# Reshaping a nanobody against an SprT-like protein

This nanobody covers a mostly helical patch near the N-terminus of an SprT-like domain-containing protein from Bacteria candidate phyla, where greasy and charged side chains sit close together. Every structure and binding outcome here is predicted, not measured.

Target: MSDILDPRHEALVAHLFTRACMVLGMPGFELRPLRRRVRGVGKLHSYKLGYTKLGEKRVTVDLYTPRTMKPRKLDAILRVICHEFAHHQAPPRVYRHGFRLVRMAHHPPFWMQYKKNVAALVRDESLGRYFSAPTP

Starting nanobody: EVQLVESGGGVVQPGGSLRLSCAASGSISEFPLVAWYRQAPGKQRELVALIDPGKRTTSADSVKGRFTISRVNAKDTVYLQMNSLRPEDTALYYCYMFSLRGGKELDYWGQGTLVTVSS

Predicted complex (target, then binder):
Amino acid sequence: MSDILDPRHEALVAHLFTRACMVLGMPGFELRPLRRRVRGVGKLHSYKLGYTKLGEKRVTVDLYTPRTMKPRKLDAILRVICHEFAHHQAPPRVYRHGFRLVRMAHHPPFWMQYKKNVAALVRDESLGRYFSAPTP
Amino acid sequence: EVQLVESGGGVVQPGGSLRLSCAASGSISEFPLVAWYRQAPGKQRELVALIDPGKRTTSADSVKGRFTISRVNAKDTVYLQMNSLRPEDTALYYCYMFSLRGGKELDYWGQGTLVTVSS
């Protein structure tokens, strides 16, 4: 509990996550806020804004900025959710590269699925309002 | 429109107990967040306890094990049971509720009830 900096923000994100599950056909998934214990974040070498594990119906998302711990913008959070759901919808593939097998999570079908997810949320009446509007 | 009215505050000796109530003028069954905040003189308002959309209760570290939030939807009322009170718990206590209705974010605050813990 001591890690909840902005309960309103977290309640709002939880609500939007529930709607996103309905829109994207991902029933039974849970949102888990990423909890940080260390103030001041060192260099990050990889994507740490969210993750998920295949075989689990859970998406973990960082709801706050890394250095200042301010609420992240809702469109950014929703895009991370779309990204993590795409891992379940278009699972990693194994590719041959020379004499090695390479497991790719972010292959072309993944990126196509991610774009579909974002477009679906943008079109939703409840969720679309949280995305930055494109120029006319 | 929902109005929140707190009651149950007062003066109590250290180690004593109080039960705060927050009566809502309308249904609270669909509110995803209900909480108690407090503000001591010269300090920022701080979260004391909350009930999230999954009905889990959470308390701030400073009151953990001593304060318990609960809600009774049939009475549209939220409670804060405060045990083992300390002088540092002296504050104006506010009921807070957050709602999403028709996609609209709505924040409701009560007027506050004063708790004074004094020897």

Numbering runs sequentially along each chain, without an antibody scheme. Each step swaps binder residues in the best design so far and is judged against it.

## Step 1: F98Y

Q: After F98Y, how well does this binder bind?

A: Probably less well than before. In CDR3, F98 packs against the target's R8, A11 and L12, while the tyrosine variant has no reliable pose. The added hydroxyl may suit this greasy spot poorly. F98 stays.

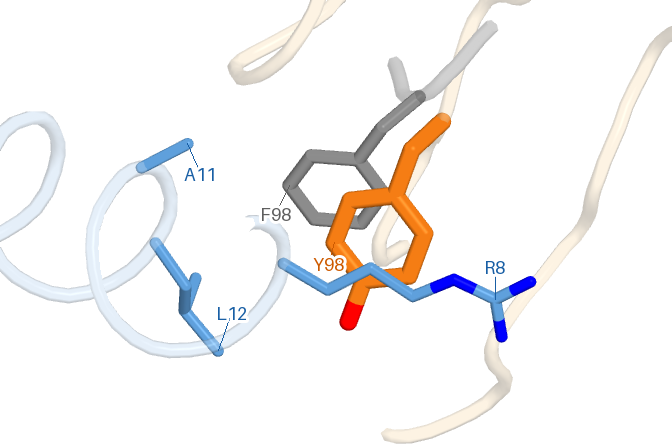
F98Y near the target's R8, A11 and L12, with the old side chain gray, the new one orange and target residues blue. In every panel, a dashed line is a polar contact in that particular model; only those that persist from model to model count as bonds in the text.

## Step 2: L100V

Q: How does L100V look for binding?

A: Very promising: predicted binding improves greatly. This CDR3 leucine touches the target's L12 and H15, whereas valine keeps only H15. A shorter side chain may let the loop settle more comfortably. V100 carries forward.

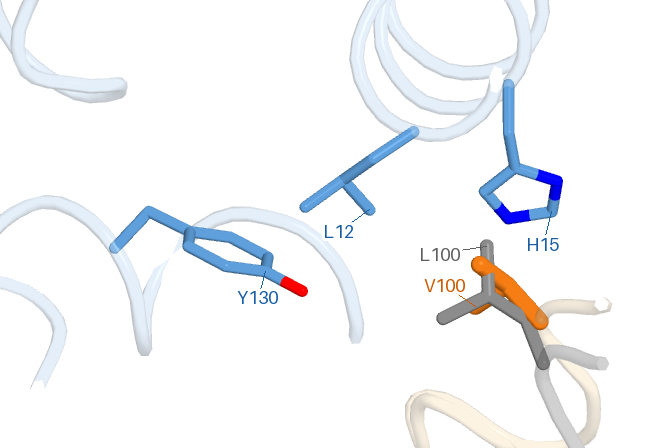
L100V beside the target's L12, H15 and Y130.

## Step 3: L33Q and T58M

Q: Is the L33Q, T58M variant predicted to strengthen or weaken binding?

A: Predicted to weaken it sharply. L33 in CDR1 rests on the target's P7 and A11, and T58 in CDR2 on its M1. The variant cannot be placed with confidence. Polar glutamine may mismatch that nonpolar surface, but either swap could be responsible. Both are dropped.

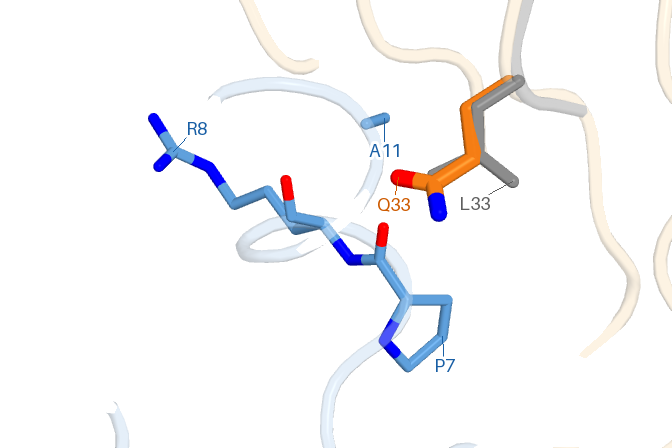
L33Q, overlaid on the earlier design's pose, with the target's P7, R8 and A11.

## Step 4: P32L and D52F

Q: Are P32L and D52F bad news for binding?

A: No, the prediction is good news. Neither original residue holds a steady contact. Now L32 in CDR1 reaches the target's H15, and F52 in CDR2 covers I4 and A11. The new hydrophobic packing apparently outweighs what is lost: the binder's L33 and P53 leave A11, and its D107 stops packing on R8. The pair shares the credit and is kept.

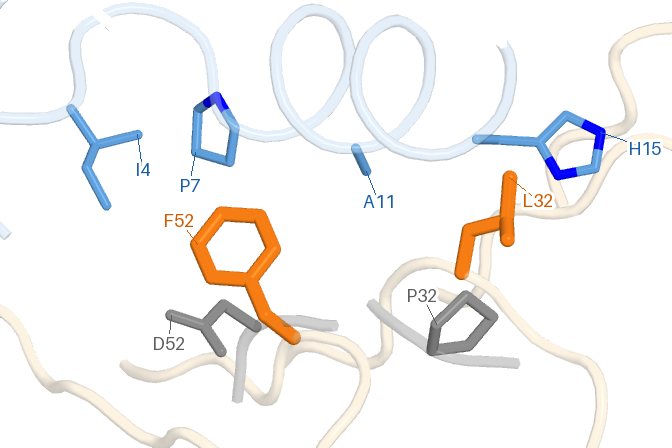
D52F and P32L with the target's I4, P7, A11 and H15.

## Step 5: L33M and V100T

Q: With L33M and V100T, how well does the nanobody bind?

A: Probably less well. M33 keeps leucine's contact with the target's P7 and adds R8, while T100 replaces valine's packing on H15 with a hydrogen bond. That bond may not repay the cost of taking a hydroxyl out of water, though methionine could also be at fault. Neither swap stays.

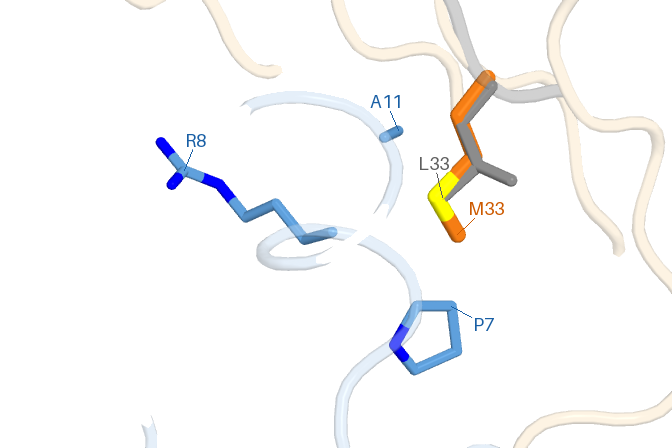
L33M next to the target's P7, R8 and A11.

## Step 6: F52Y and S59K

Q: How do F52Y and S59K look for binding?

A: Unremarkable, with predicted binding about unchanged. Y52 holds the target's A11 but loses I4, which the binder's T58 picks up. In CDR2, K59 only grazes the target's M1, as serine does. The packing seems merely redistributed, and neither swap is adopted.

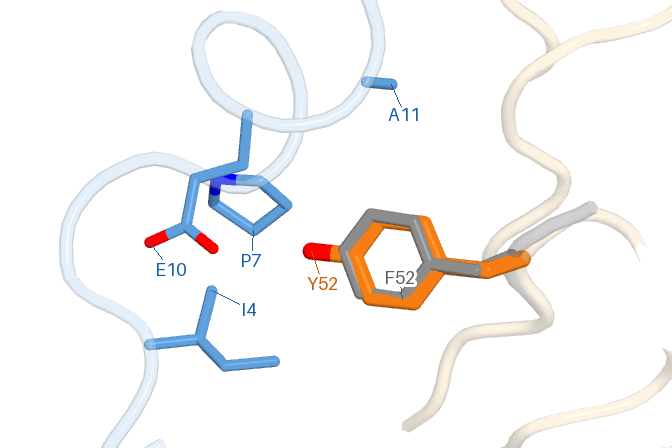
F52Y among the target's I4, P7, E10 and A11.

## Step 7: F98Y and G103P

Q: Should F98Y with G103P strengthen or weaken binding?

A: The pair is predicted to weaken it. Y98 keeps the target's R8 but loses L12. In CDR3, G103 skims the target's R129 and Y130, and proline skims only R129.

The binder's V100 also leaves H15, and its E105 loses both L12 and a hydrogen bond to Y130. New contacts from the binder's L32 to L12, and from L33 and P53 to A11, apparently fall short. Tyrosine has already fared poorly alone, so proline's share is unclear. Both are discarded.

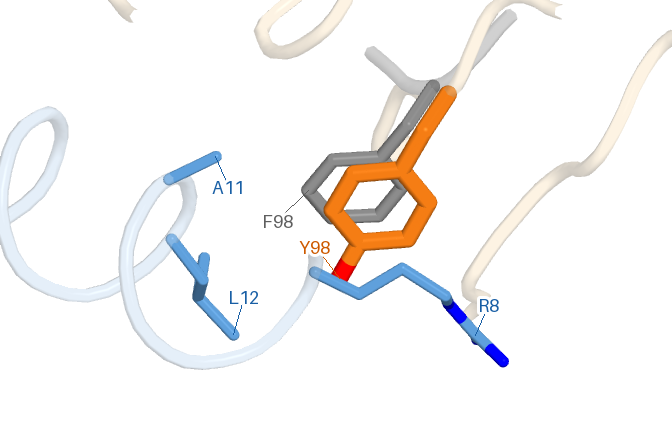
F98Y facing the target's R8, A11 and L12.

## Step 8: L50W and F98D

Q: Do L50W and F98D spell trouble for binding?

A: Yes, serious trouble, by prediction. L50 in CDR2 sits on the target's P7, and F98 on R8 and L12. No dependable pose emerges for the variant. Tryptophan may be too bulky, and aspartate puts a charge where a nonpolar ring was. Neither is kept.

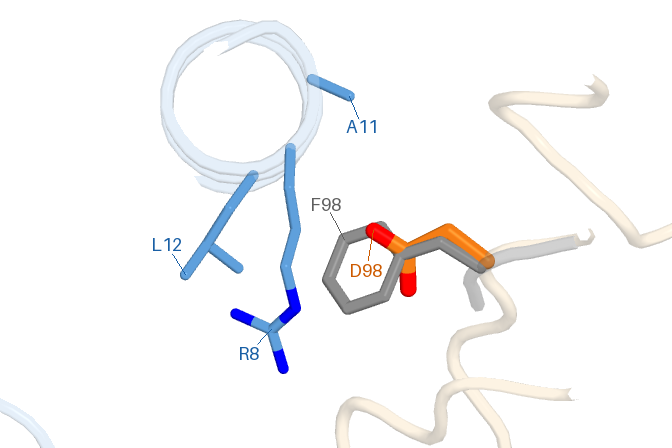
F98D, superimposed on the earlier design's pose, with the target's R8, A11 and L12.

## Step 9: F98M

Q: After F98M, how well does the binder hold on?

A: Probably less well. Methionine touches the target's R8 and L12 just as phenylalanine does, so the contacts don't explain the drop. A flat, rigid ring may fill the space better than a flexible chain. F98 remains.

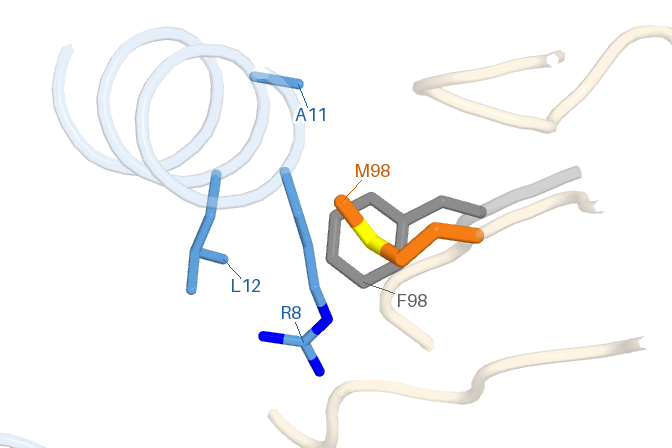
F98M against the target's R8, A11 and L12.

## Step 10: L32P and Y96F

Q: What is the outlook for L32P with Y96F?

A: Poor; predicted binding deteriorates. Where L32 packs on the target's H15, proline only brushes H15 and A11. At the base of CDR3, F96 loses tyrosine's faint touch on R8. The binder's L33 regains A11. Lost leucine packing is a plausible cause, but it isn't isolated. Both swaps go.

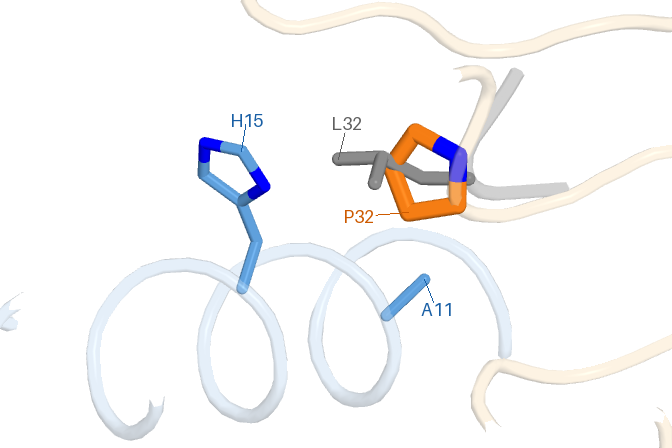
L32P near the target's A11 and H15.

## Step 11: S59L

Q: Is S59L predicted to strengthen or weaken binding?

A: Neither; predicted binding stays about the same. Serine and leucine both just graze the target's M1, so a greasier side chain seems to have little to grip here. S59 stays.

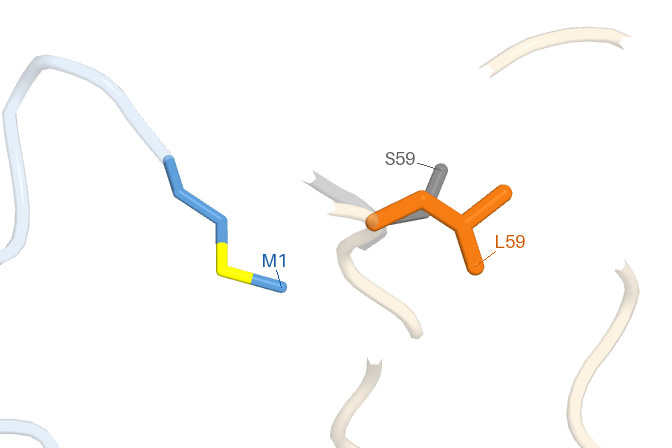
S59L beside the target's M1.

## Step 12: F52L and R56Y

Q: Are F52L and R56Y bad news for binding?

A: No, the prediction is neither good nor bad. L52 keeps the target's A11 but gives up I4. In CDR2, R56 has no steady contact, while Y56 lands on I4, perhaps covering for the smaller leucine. The best design so far stands.

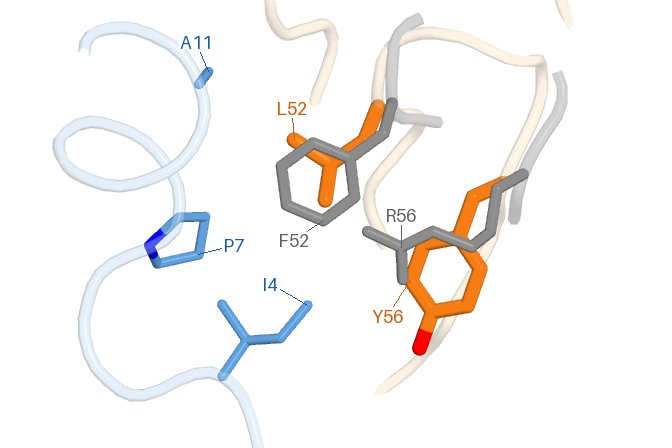
F52L and R56Y with the target's I4, P7 and A11.

## Step 13: F52L and F98I

Q: After F52L and F98I, how well does this binder bind?

A: Probably far less well. L52 loses the target's A11 and scarcely reaches I4, while I98 keeps R8 but loses L12. The binder's L32, L33 and P53 gain contacts with L12, A11 and A14 respectively, suggesting a shifted fit. Step 12 casts suspicion on F98I, although L52 lacks Y56's company here. Both are rejected.

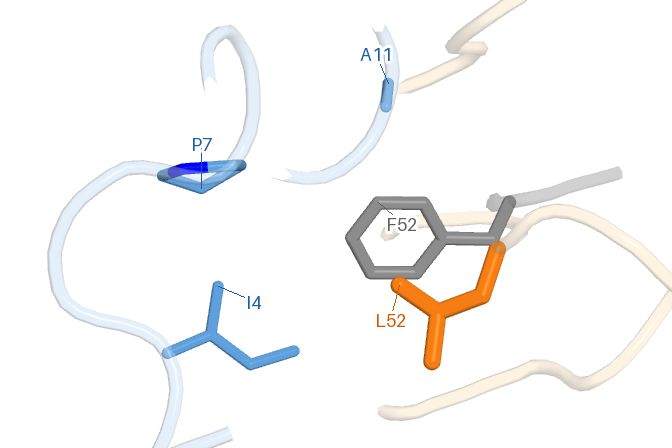
F52L by the target's I4, P7 and A11.

## Step 14: V34L and T58D

Q: How do V34L and T58D look for binding?

A: Promising: predicted binding improves. Neither valine nor leucine at CDR1 position 34 steadily touches the target. D58, like threonine, packs on the target's M1 and hydrogen-bonds to its backbone. The contacts leave the gain unexplained, and both swaps carry forward.

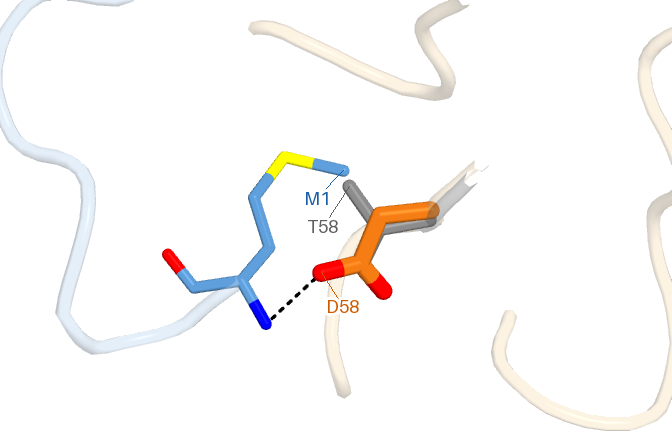
T58D next to the target's M1.

## Step 15: R56M and D58N

Q: Would R56M with D58N strengthen or weaken binding?

A: Neither; the prediction hardly moves. R56 lies near the target's R35, also positive, and M56 removes that pairing without making a steady contact. N58 still packs on the target's M1 but loses the backbone hydrogen bond. The effects may cancel, or both may be small. R56 and D58 stay.

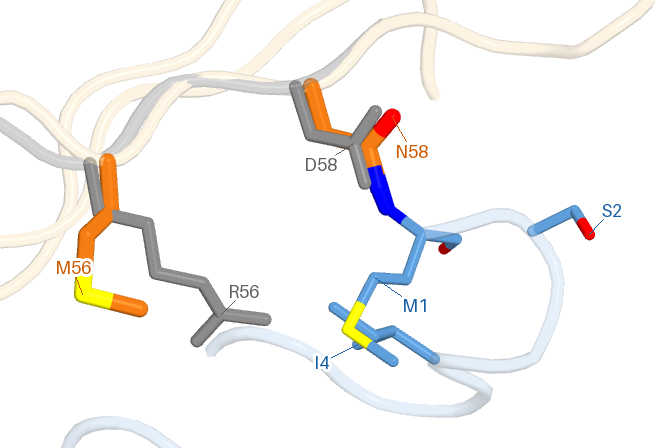
D58N and R56M near the target's M1, S2 and I4.

## Step 16: S59K and D107F

Q: Are S59K and D107F bad news for binding?

A: Yes, the prediction is very bad news. In CDR3, D107 forms a salt bridge with the target's R8, which phenylalanine can only lean on. K59 loses serine's light touch on M1. The binder's F52 leaves P7, F98 leaves L12, and V100 moves from H15 to L12. Since S59K is tolerated alongside F52Y in step 6, the broken salt bridge is the likelier cause. Neither swap survives.

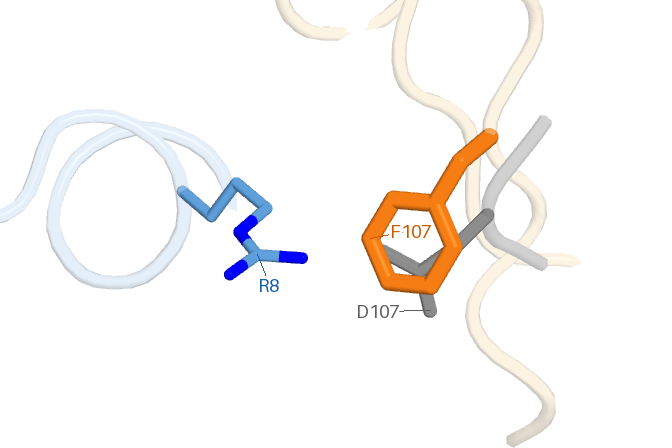
D107F facing the target's R8.

## The best design

Step 14 gives the overall best, carrying P32L, V34L, D52F, T58D and L100V. It is predicted to bind far better than the start, with a confidently modelled interface.

Final nanobody: EVQLVESGGGVVQPGGSLRLSCAASGSISEFLLLAWYRQAPGKQRELVALIFPGKRTDSADSVKGRFTISRVNAKDTVYLQMNSLRPEDTALYYCYMFSVRGGKELDYWGQGTLVTVSS

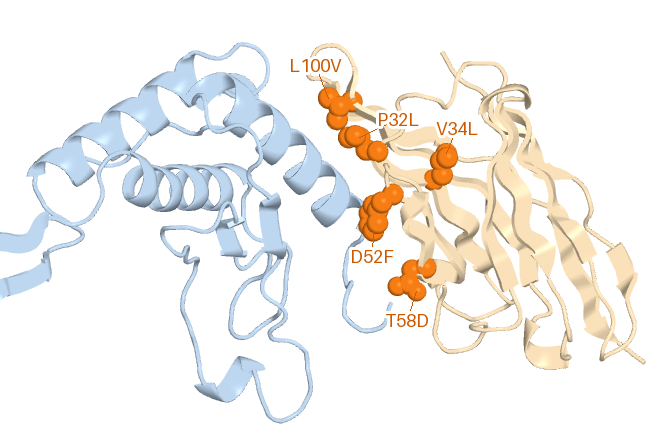
The whole final complex, target pale blue and binder pale orange, with side chains that differ from the start as orange spheres.

## What this target wants

The predictions favor nonpolar cover for the target's I4, P7, A11, L12 and H15. Phenylalanine at binder position 98 is central, since every variant replacing it fares worse. Around it, the favored set is leucines at 32, 33 and 50, phenylalanine at 52 and compact valine at 100. Position 52 accepts tyrosine or leucine in some combinations.

They also favor acidic E105 and D107 facing the target's R8, with E105 hydrogen-bonding to Y130 and G103's backbone to R129. D58 holds the target's M1, while binder positions 56 and 59 look forgiving.

The predictions argue against replacing F98 or giving up the D107 salt bridge. Less certainly, because those swaps come in pairs, they discourage polar side chains at 33 or 100, tryptophan at 50 and proline at 32 or 103.